Shaping a nanobody against a DUF4258 domain protein

The target, a DUF4258 domain-containing protein from Microbacteriaceae, is represented by this sequence: MRKLAAQNRADYREHDPVRSAAHERALDTIRDGTAQRAIRAGNIPAYLTSVPIAGRPDDIIVWELIHEPEGDRAIILWLGPLDPL

The binder, a nanobody, starts as: QVQLVESGGGSVQAGGSLRLSCAASGTDFIPLLPGWFRQAPGKEREGVAALDTPSGKTYYADSVKGRFTVSLDNAKNTVYLQMNSLKPEDTALYYCAADVLESDSSGRLVIRKYWGQGTQVTVSA

Modelled complex:
């Protein structure tokens, strides 16, 4: 997990338990390989997973899949809210 | 670099319709939250409509719900705002905006917000 994503995750754990719980559920689906992956446009090698949060707009997790000899590994590049309005 | 260009503004009588377009161009980018904002003279800019591209969810200001529809043509990288049942209160400069996933100069992925120049919508009684 990249430094900014880890900082955001830790901040939510401390200050926003509803957001933190939603992110932890979404991160679990990425670890389990069950996460829904949005198809991206362009040349950016990243997957997008929406984070549903009760009563709030969805957050997003940006991550990549690294193919290694012992299996695939997910790296979380960024996570947090988008402000739709 | 990403560039957003609006079109489709103009003058219409109350009860009429307009469709705004916002074409996105550039290299190595993914629009995450394309949407529309507006600013009337002497007022703060306000969010009107947005589309979350990963989930397909749409968001609207209460003042426009049921009248305005945001949509995306992914093949053209173009977001639309269909405005129906227009009111004089909808008179404003309308801006396209998008949160965009892109690479910075060091190769890191970042999210940045881009704005168009705006297109005028005028609704007469």

Residues are numbered sequentially along each chain, not by an antibody scheme. Every structure and binding outcome here is computed, not measured.

The site combines hydrophobic strand residues of the target (L48, I60, V62, L77, W78) with loops bearing I44, P57, D58 and the C-terminal stretch from L82 to L85. The binder's CDR1 reaches from target R40 and I44 to that stretch, CDR2 meets L48, I60, the D58 loop and P84, and CDR3 lies against I44, V62, L77, W78 and L82. Each variant is made from, and compared with, the best design so far, called the working design.

The first mutation is Y59→N in CDR2. Binder Y59 rests against target P57, P84 and L85 and hydrogen-bonds to the backbone of D58. Binding under Y59→N is predicted to be severely impaired, and the mutation is dropped. The variant cannot be placed reliably on the target. Asparagine is probably too short and polar to replace a ring that spans two target loops.

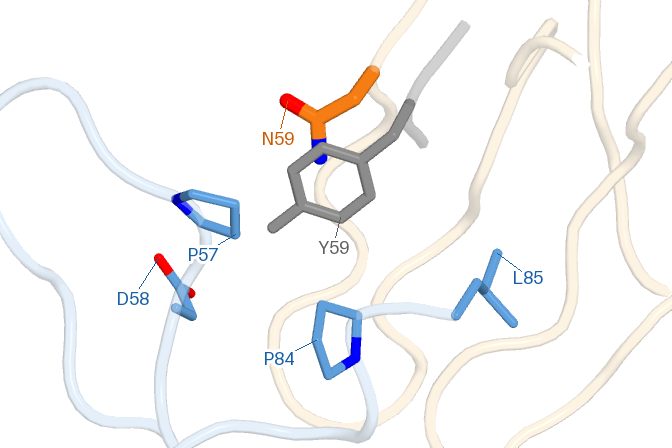
Y59→N beside target P57, D58, P84 and L85, with the old side chain gray, the new one orange and target residues blue. Dashes in these pictures mark polar contacts in a single prediction; the text counts only contacts that most of the models share.

E102→D/I111→V shortens two CDR3 side chains. Binder E102 grazes target I44, while I111 lies against target W78. If the binder undergoes both mutations, its complex is expected to form far less readily, so neither is kept. No dependable binding geometry emerges. Reduced packing on W78 is a plausible cause, but this variant cannot separate the two changes.

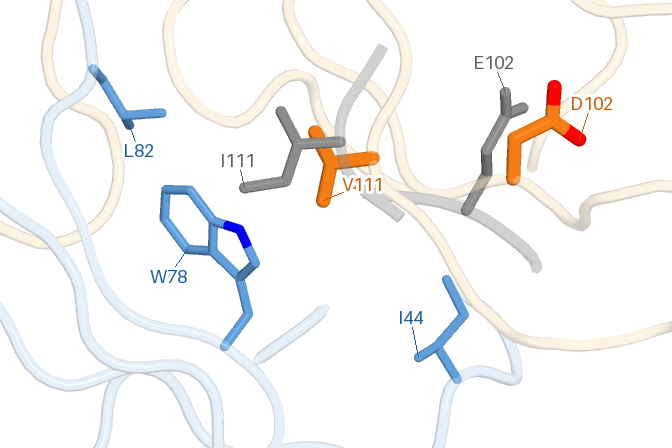
E102→D/I111→V laid onto the earlier design's pose, with target I44, W78 and L82.

A50→Y puts an aromatic ring in CDR2 where a methyl group meets target P84. Modelled with the target, this variant is seemingly a much weaker binder, and alanine stays. Its contacts are uncertain, but the space against P84 may be too shallow for tyrosine.

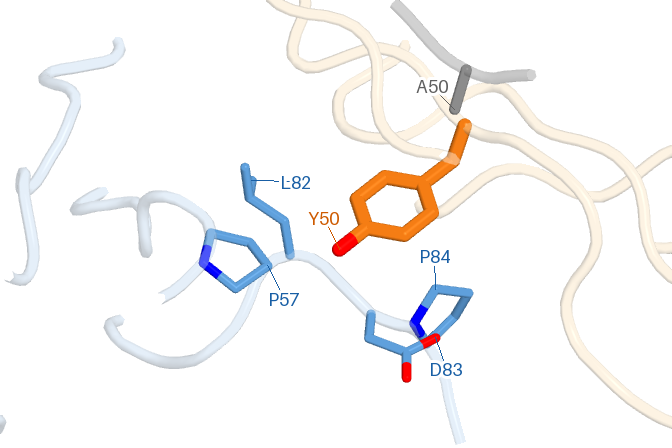
A50→Y with target P57, L82, D83 and P84.

S103→R adds a long, positive side chain at a CDR3 position with no steady hold on the target. For binding, the mutation is predicted to be inconsequential, and it is not adopted. The arginine only brushes target P45, which suggests that the position is too peripheral to contribute much.

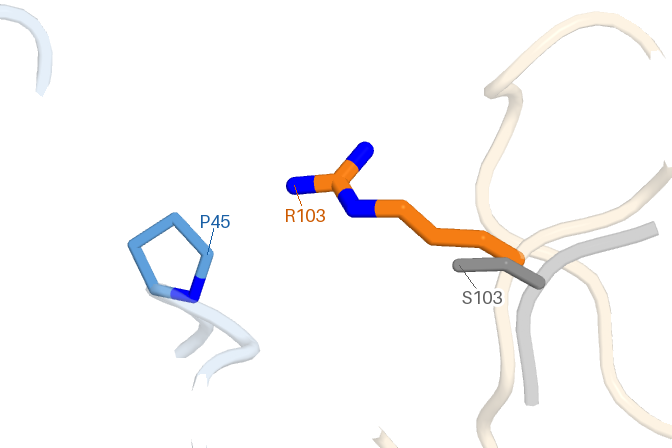
S103→R with target P45.

F29→Y/L101→M alters CDR1 and CDR3 together. Binder F29 lightly touches target A41 and I44, and L101 sits against target I44 and V62. Predicted binding under this pair is greatly impaired, leaving the working design unchanged. The modelled complex is too uncertain to read. Flexible methionine may fit the hydrophobic patch less well than branched leucine, although the added tyrosine hydroxyl could also be responsible.

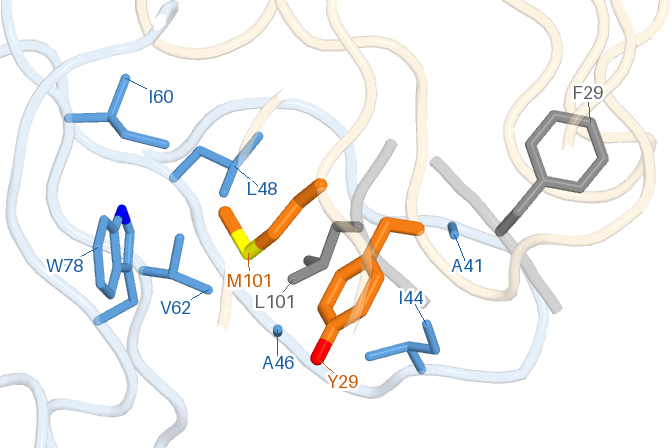
F29→Y/L101→M among target A41, I44, A46, L48, I60, V62 and W78.

S55→R enlarges a CDR2 residue that just reaches target S50 and D58. With this mutation, the complex is expected to form far less readily, so serine remains. No trustworthy arrangement is found. Arginine could in principle pair with D58, but its bulk may crowd this part of the interface.

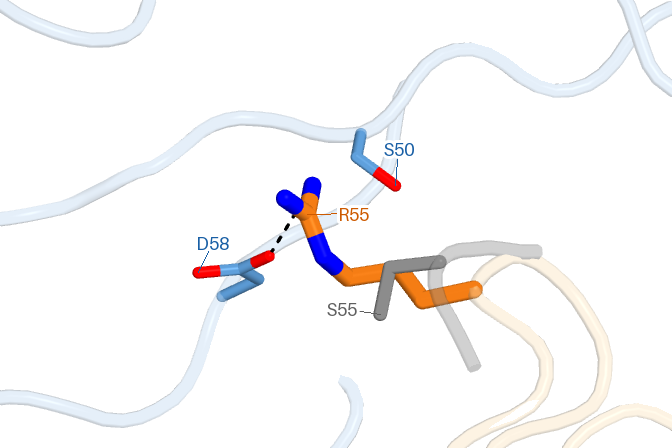
S55→R with target S50 and D58.

I111→M exchanges the branched side chain lying on target W78 for an unbranched one of similar size. The modelled variant appears to be a much weaker binder and is set aside. It has no well-defined position on the target. Since both residues are hydrophobic, shape and rigidity probably matter here.

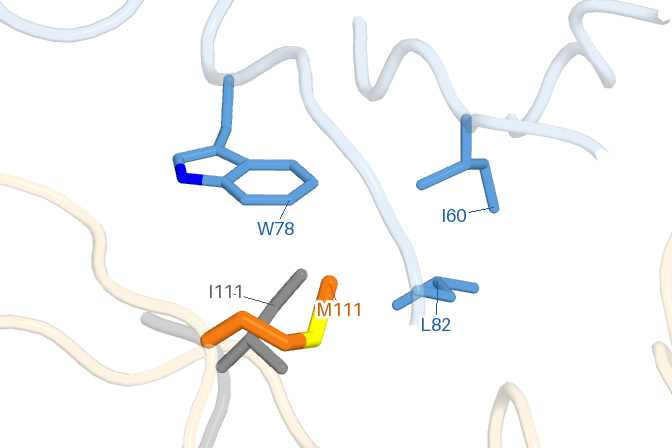
I111→M with target I60, W78 and L82.

P54→S replaces a CDR2 proline that presses against target L48 and I60. For binding, the mutation is predicted to be beneficial, and this variant becomes the working design. Serine keeps both contacts, while binder L32 loses its packing on target I60 and binder L101 its packing on target I44. These contacts do not explain the gain. Removing proline's backbone constraint may let the loop settle more comfortably.

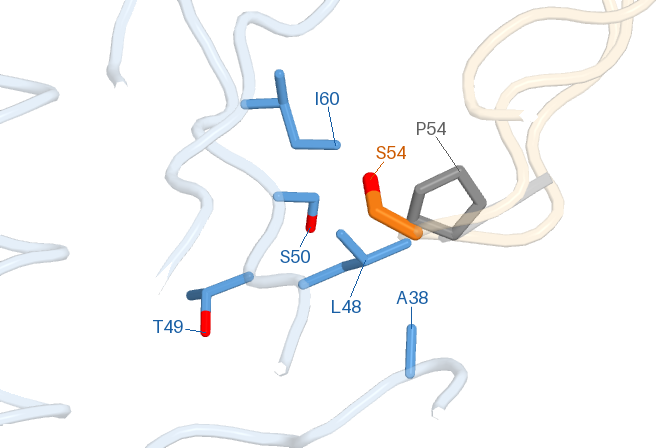
P54→S with target A38, L48, T49, S50 and I60.

D99→Y/V110→I enlarges two CDR3 residues. Binder D99 lies against target L82, whereas V110 makes no lasting contact. Binding under these mutations is predicted to be impaired, and both are discarded. Tyrosine still meets L82, I110 stays out of contact, and binder S54 gains a hydrogen bond to target S50. The ring may be awkward to accommodate, but the contacts show no clear cause and neither mutation is isolated.

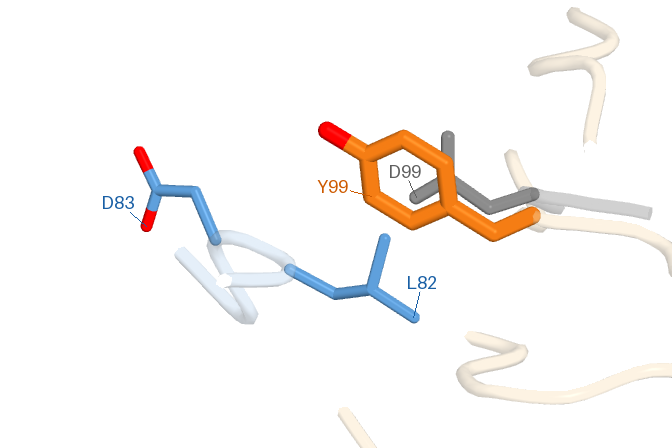
D99→Y with target L82 and D83.

I111→V, now made alone, removes one carbon from the side chain on target W78. If the binder undergoes this mutation, its complex is expected to form less readily, so isoleucine is retained. Valine still reaches W78 and binder N74 picks up target I39, but binder L109 loses its packing on target I44. Together with the methionine result, this suggests that both the length and the branching of isoleucine help seat CDR3.

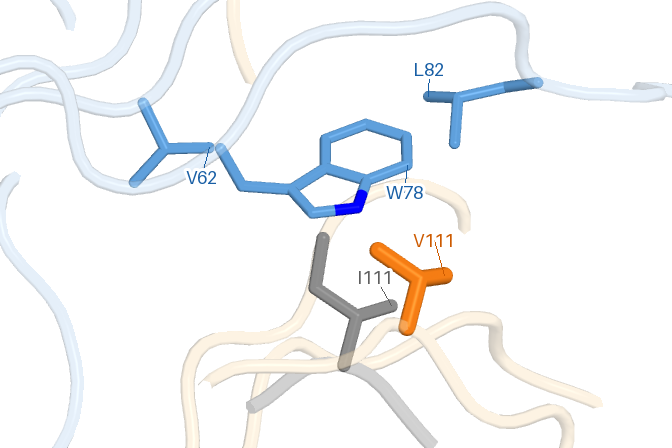
I111→V with target V62, W78 and L82.

In D28→Y/Y59→R, the first mutation affects a CDR1 residue that now only skims target N43 and I44. The second replaces the tyrosine that engages target P57, P84, L85 and the D58 backbone. In the model, this variant is seemingly a far weaker binder, and it is dropped. Its placement is unreliable. Loss of the Y59 ring would agree with the asparagine result, though D28→Y may contribute.

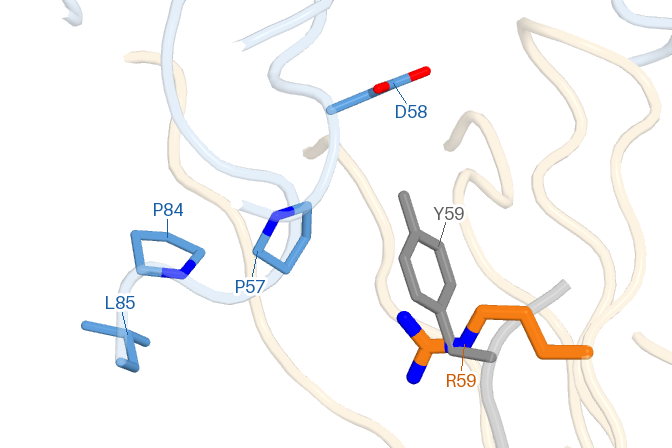
Y59→R with target P57, D58, P84 and L85.

D28→H/A50→V changes the same aspartate near target N43 and I44 and adds branching to the alanine on target P84. For binding, the pair is predicted to be very harmful, and neither mutation is carried forward. No new contacts can be assigned with confidence. Even valine may be too large at position 50, but an effect of the histidine cannot be excluded.

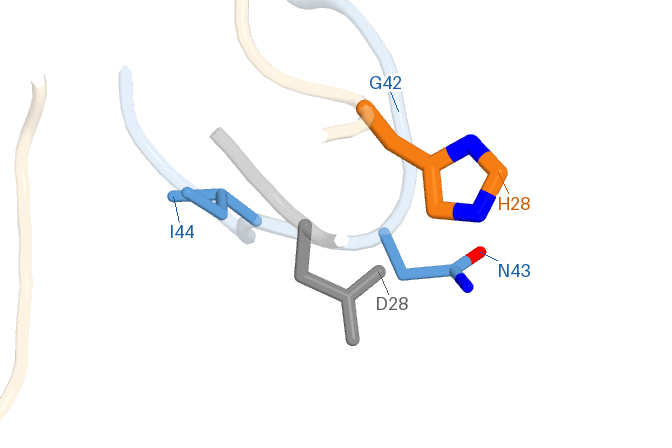
D28→H laid onto the earlier design's pose, with target G42, N43 and I44.

A50→L/E102→N enlarges the residue facing target P84 and neutralizes the glutamate that grazes target I44. Computed binding under these mutations is strongly impaired, so the working design stands. Again no convincing complex emerges. Crowding at P84 would fit tyrosine, valine and leucine alike, although only tyrosine has been tested alone and both variants altering E102 also fare poorly.

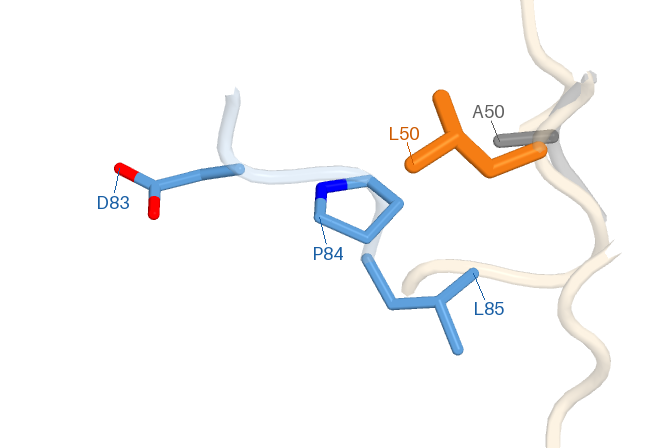
A50→L laid onto the earlier design's pose, with target D83, P84 and L85.

S54→V/R108→E combines a hydrophobic replacement in CDR2 with a charge reversal in CDR3. Binder S54 contacts target L48 and I60, and binder R108 sits near the similarly positive R2 of the target. With both mutations, the complex is expected to form more readily, and the variant becomes the working design. V54 keeps the same neighbors and E108 forms a salt bridge with R2, while binder I30 loses its packing on target I44. Valine plausibly suits the nonpolar surface and glutamate plausibly relieves repulsion, but their shares of the gain are unknown.

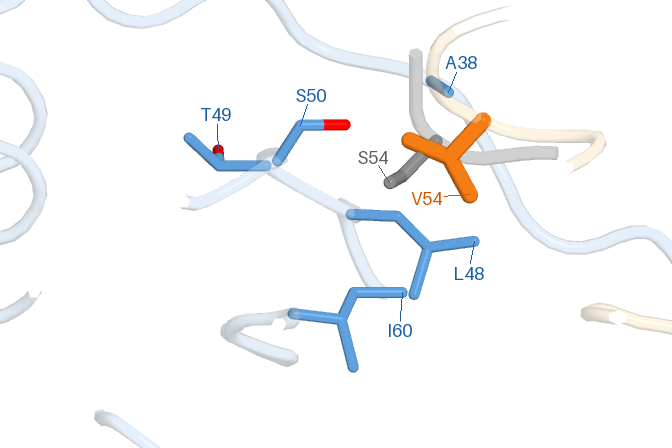
S54→V with target A38, L48, T49, S50 and I60.

F29→D/L109→G removes two hydrophobic side chains. Binder F29 by now only brushes target G42, while L109 in CDR3 leans on target L77. The modelled variant is seemingly a weaker binder and is not kept. D29 hydrogen-bonds to the backbone of G42, but G109 scarcely reaches target L77 and W78. The lost packing, or glycine's added flexibility, may outweigh the new bond, though either mutation could be at fault.

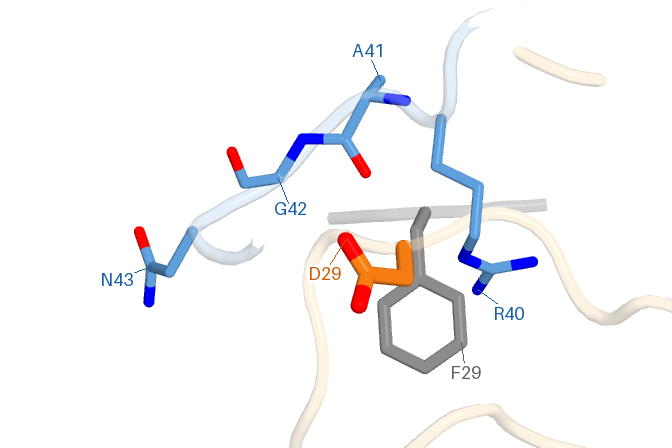
F29→D with target R40, A41, G42 and N43.

L109→V shortens the same leucine on target L77 while leaving a branched side chain. For binding, this is predicted to make little difference, and the working design keeps leucine. Valine maintains the contact with L77, so position 109 seems more tolerant of trimming than position 111.

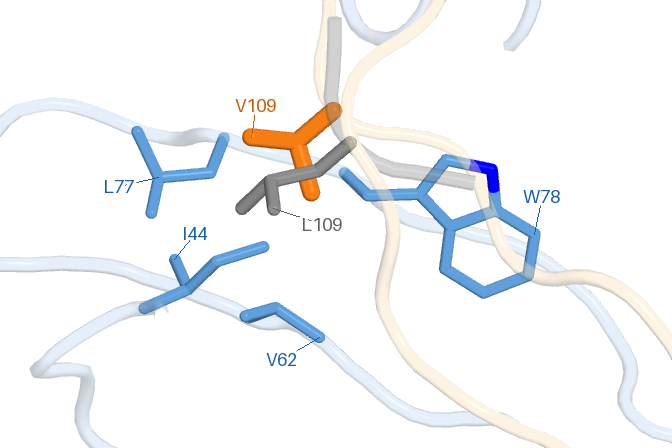
L109→V with target I44, V62, L77 and W78.

D99→T replaces an aspartate that at this stage touches target L82 only lightly. Binding under D99→T is predicted to be improved, and the mutation joins the working design. Threonine touches L82 just as lightly, and binder framework residue F37 loses its packing on target L85, so the contacts offer no explanation. A small, uncharged, branched residue may sit more easily beside the leucine or better support the base of CDR3.

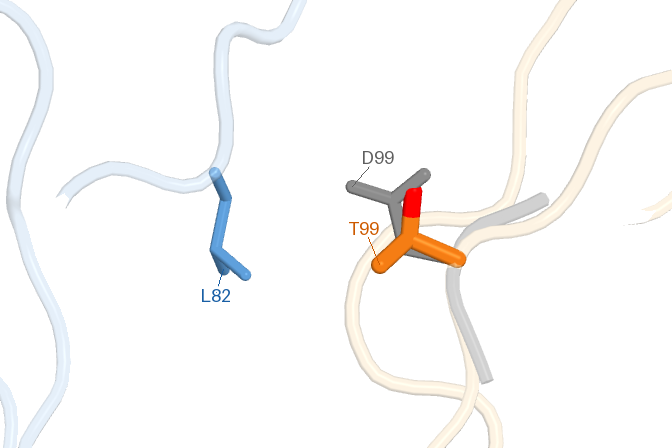
D99→T with target L82.

E108→D shortens the acidic side chain that forms the salt bridge with target R2. If the binder undergoes this mutation, its complex is expected to form about as readily, and glutamate stays. Aspartate makes only glancing contact with R2. The salt bridge itself therefore seems dispensable, and avoiding a positive charge here may matter more.

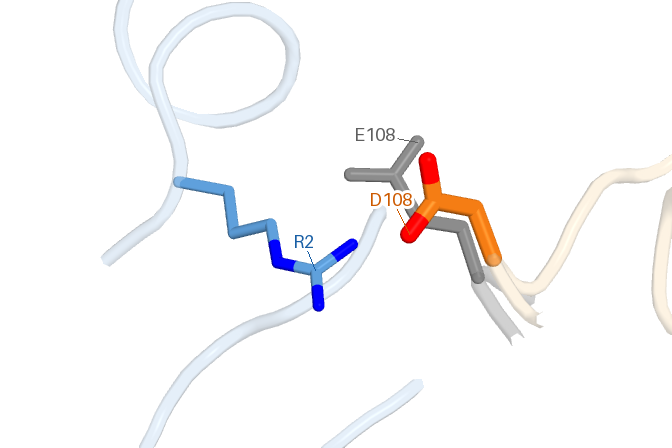
E108→D with target R2.

T99→N puts an amide in place of the threonine that grazes target L82. Modelled in complex with the target, the variant is seemingly a much weaker binder, so threonine is retained. N99 hydrogen-bonds to the backbone of L82, the backbone of binder G107 bonds to target R2, and binder I111 gains packing on L82. These added contacts do not account for the decline. Since asparagine is also neutral, threonine's advantage probably involves its shape as well as any effect of charge.

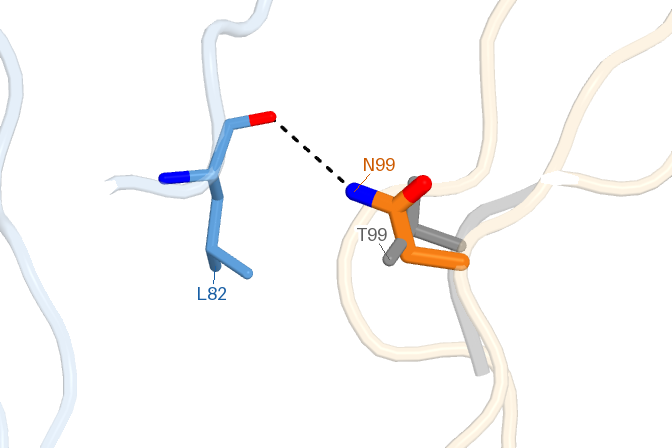
T99→N with target L82.

The best design overall carries P54→V/D99→T/R108→E, with valine reached by way of serine. It is predicted to bind far better than the starting design, and its interface is modelled with confidence. Its sequence is: QVQLVESGGGSVQAGGSLRLSCAASGTDFIPLLPGWFRQAPGKEREGVAALDTVSGKTYYADSVKGRFTVSLDNAKNTVYLQMNSLKPEDTALYYCAATVLESDSSGELVIRKYWGQGTQVTVSA

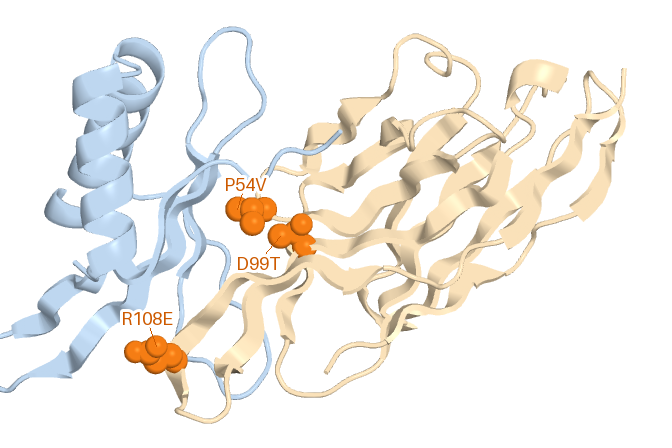
The whole final complex, with the target pale blue, the binder pale orange and the side chains that differ from the start as orange spheres.

Against this target, the predictions favor closely fitted hydrophobic contacts. In CDR2, they favor tyrosine at 59 to span target P57, P84 and L85 and bond to the D58 backbone, alanine at 50 against P84, and valine or serine over proline at 54 against L48 and I60. In CDR3, they favor isoleucine at 111 on target W78, leucine or valine at 109 on L77, and threonine at 99 beside L82. An acidic residue of either length appears suitable at 108, near target R2.

The modelled interface also includes binder I30 on target R40, binder L32 and L33 around target L82, binder L101 on target V62, and a salt bridge from binder K57 to target D58, although no variant tests these individually.

The predictions argue against bulk at binder position 50, arginine at 55, loss of the ring at 59, asparagine at 99, and even conservative replacements at 111. Less directly, they discourage glycine at 109 and a positive charge at 108. A side chain's fit appears to count for more than an extra hydrogen bond, which does not by itself bring stronger predicted binding.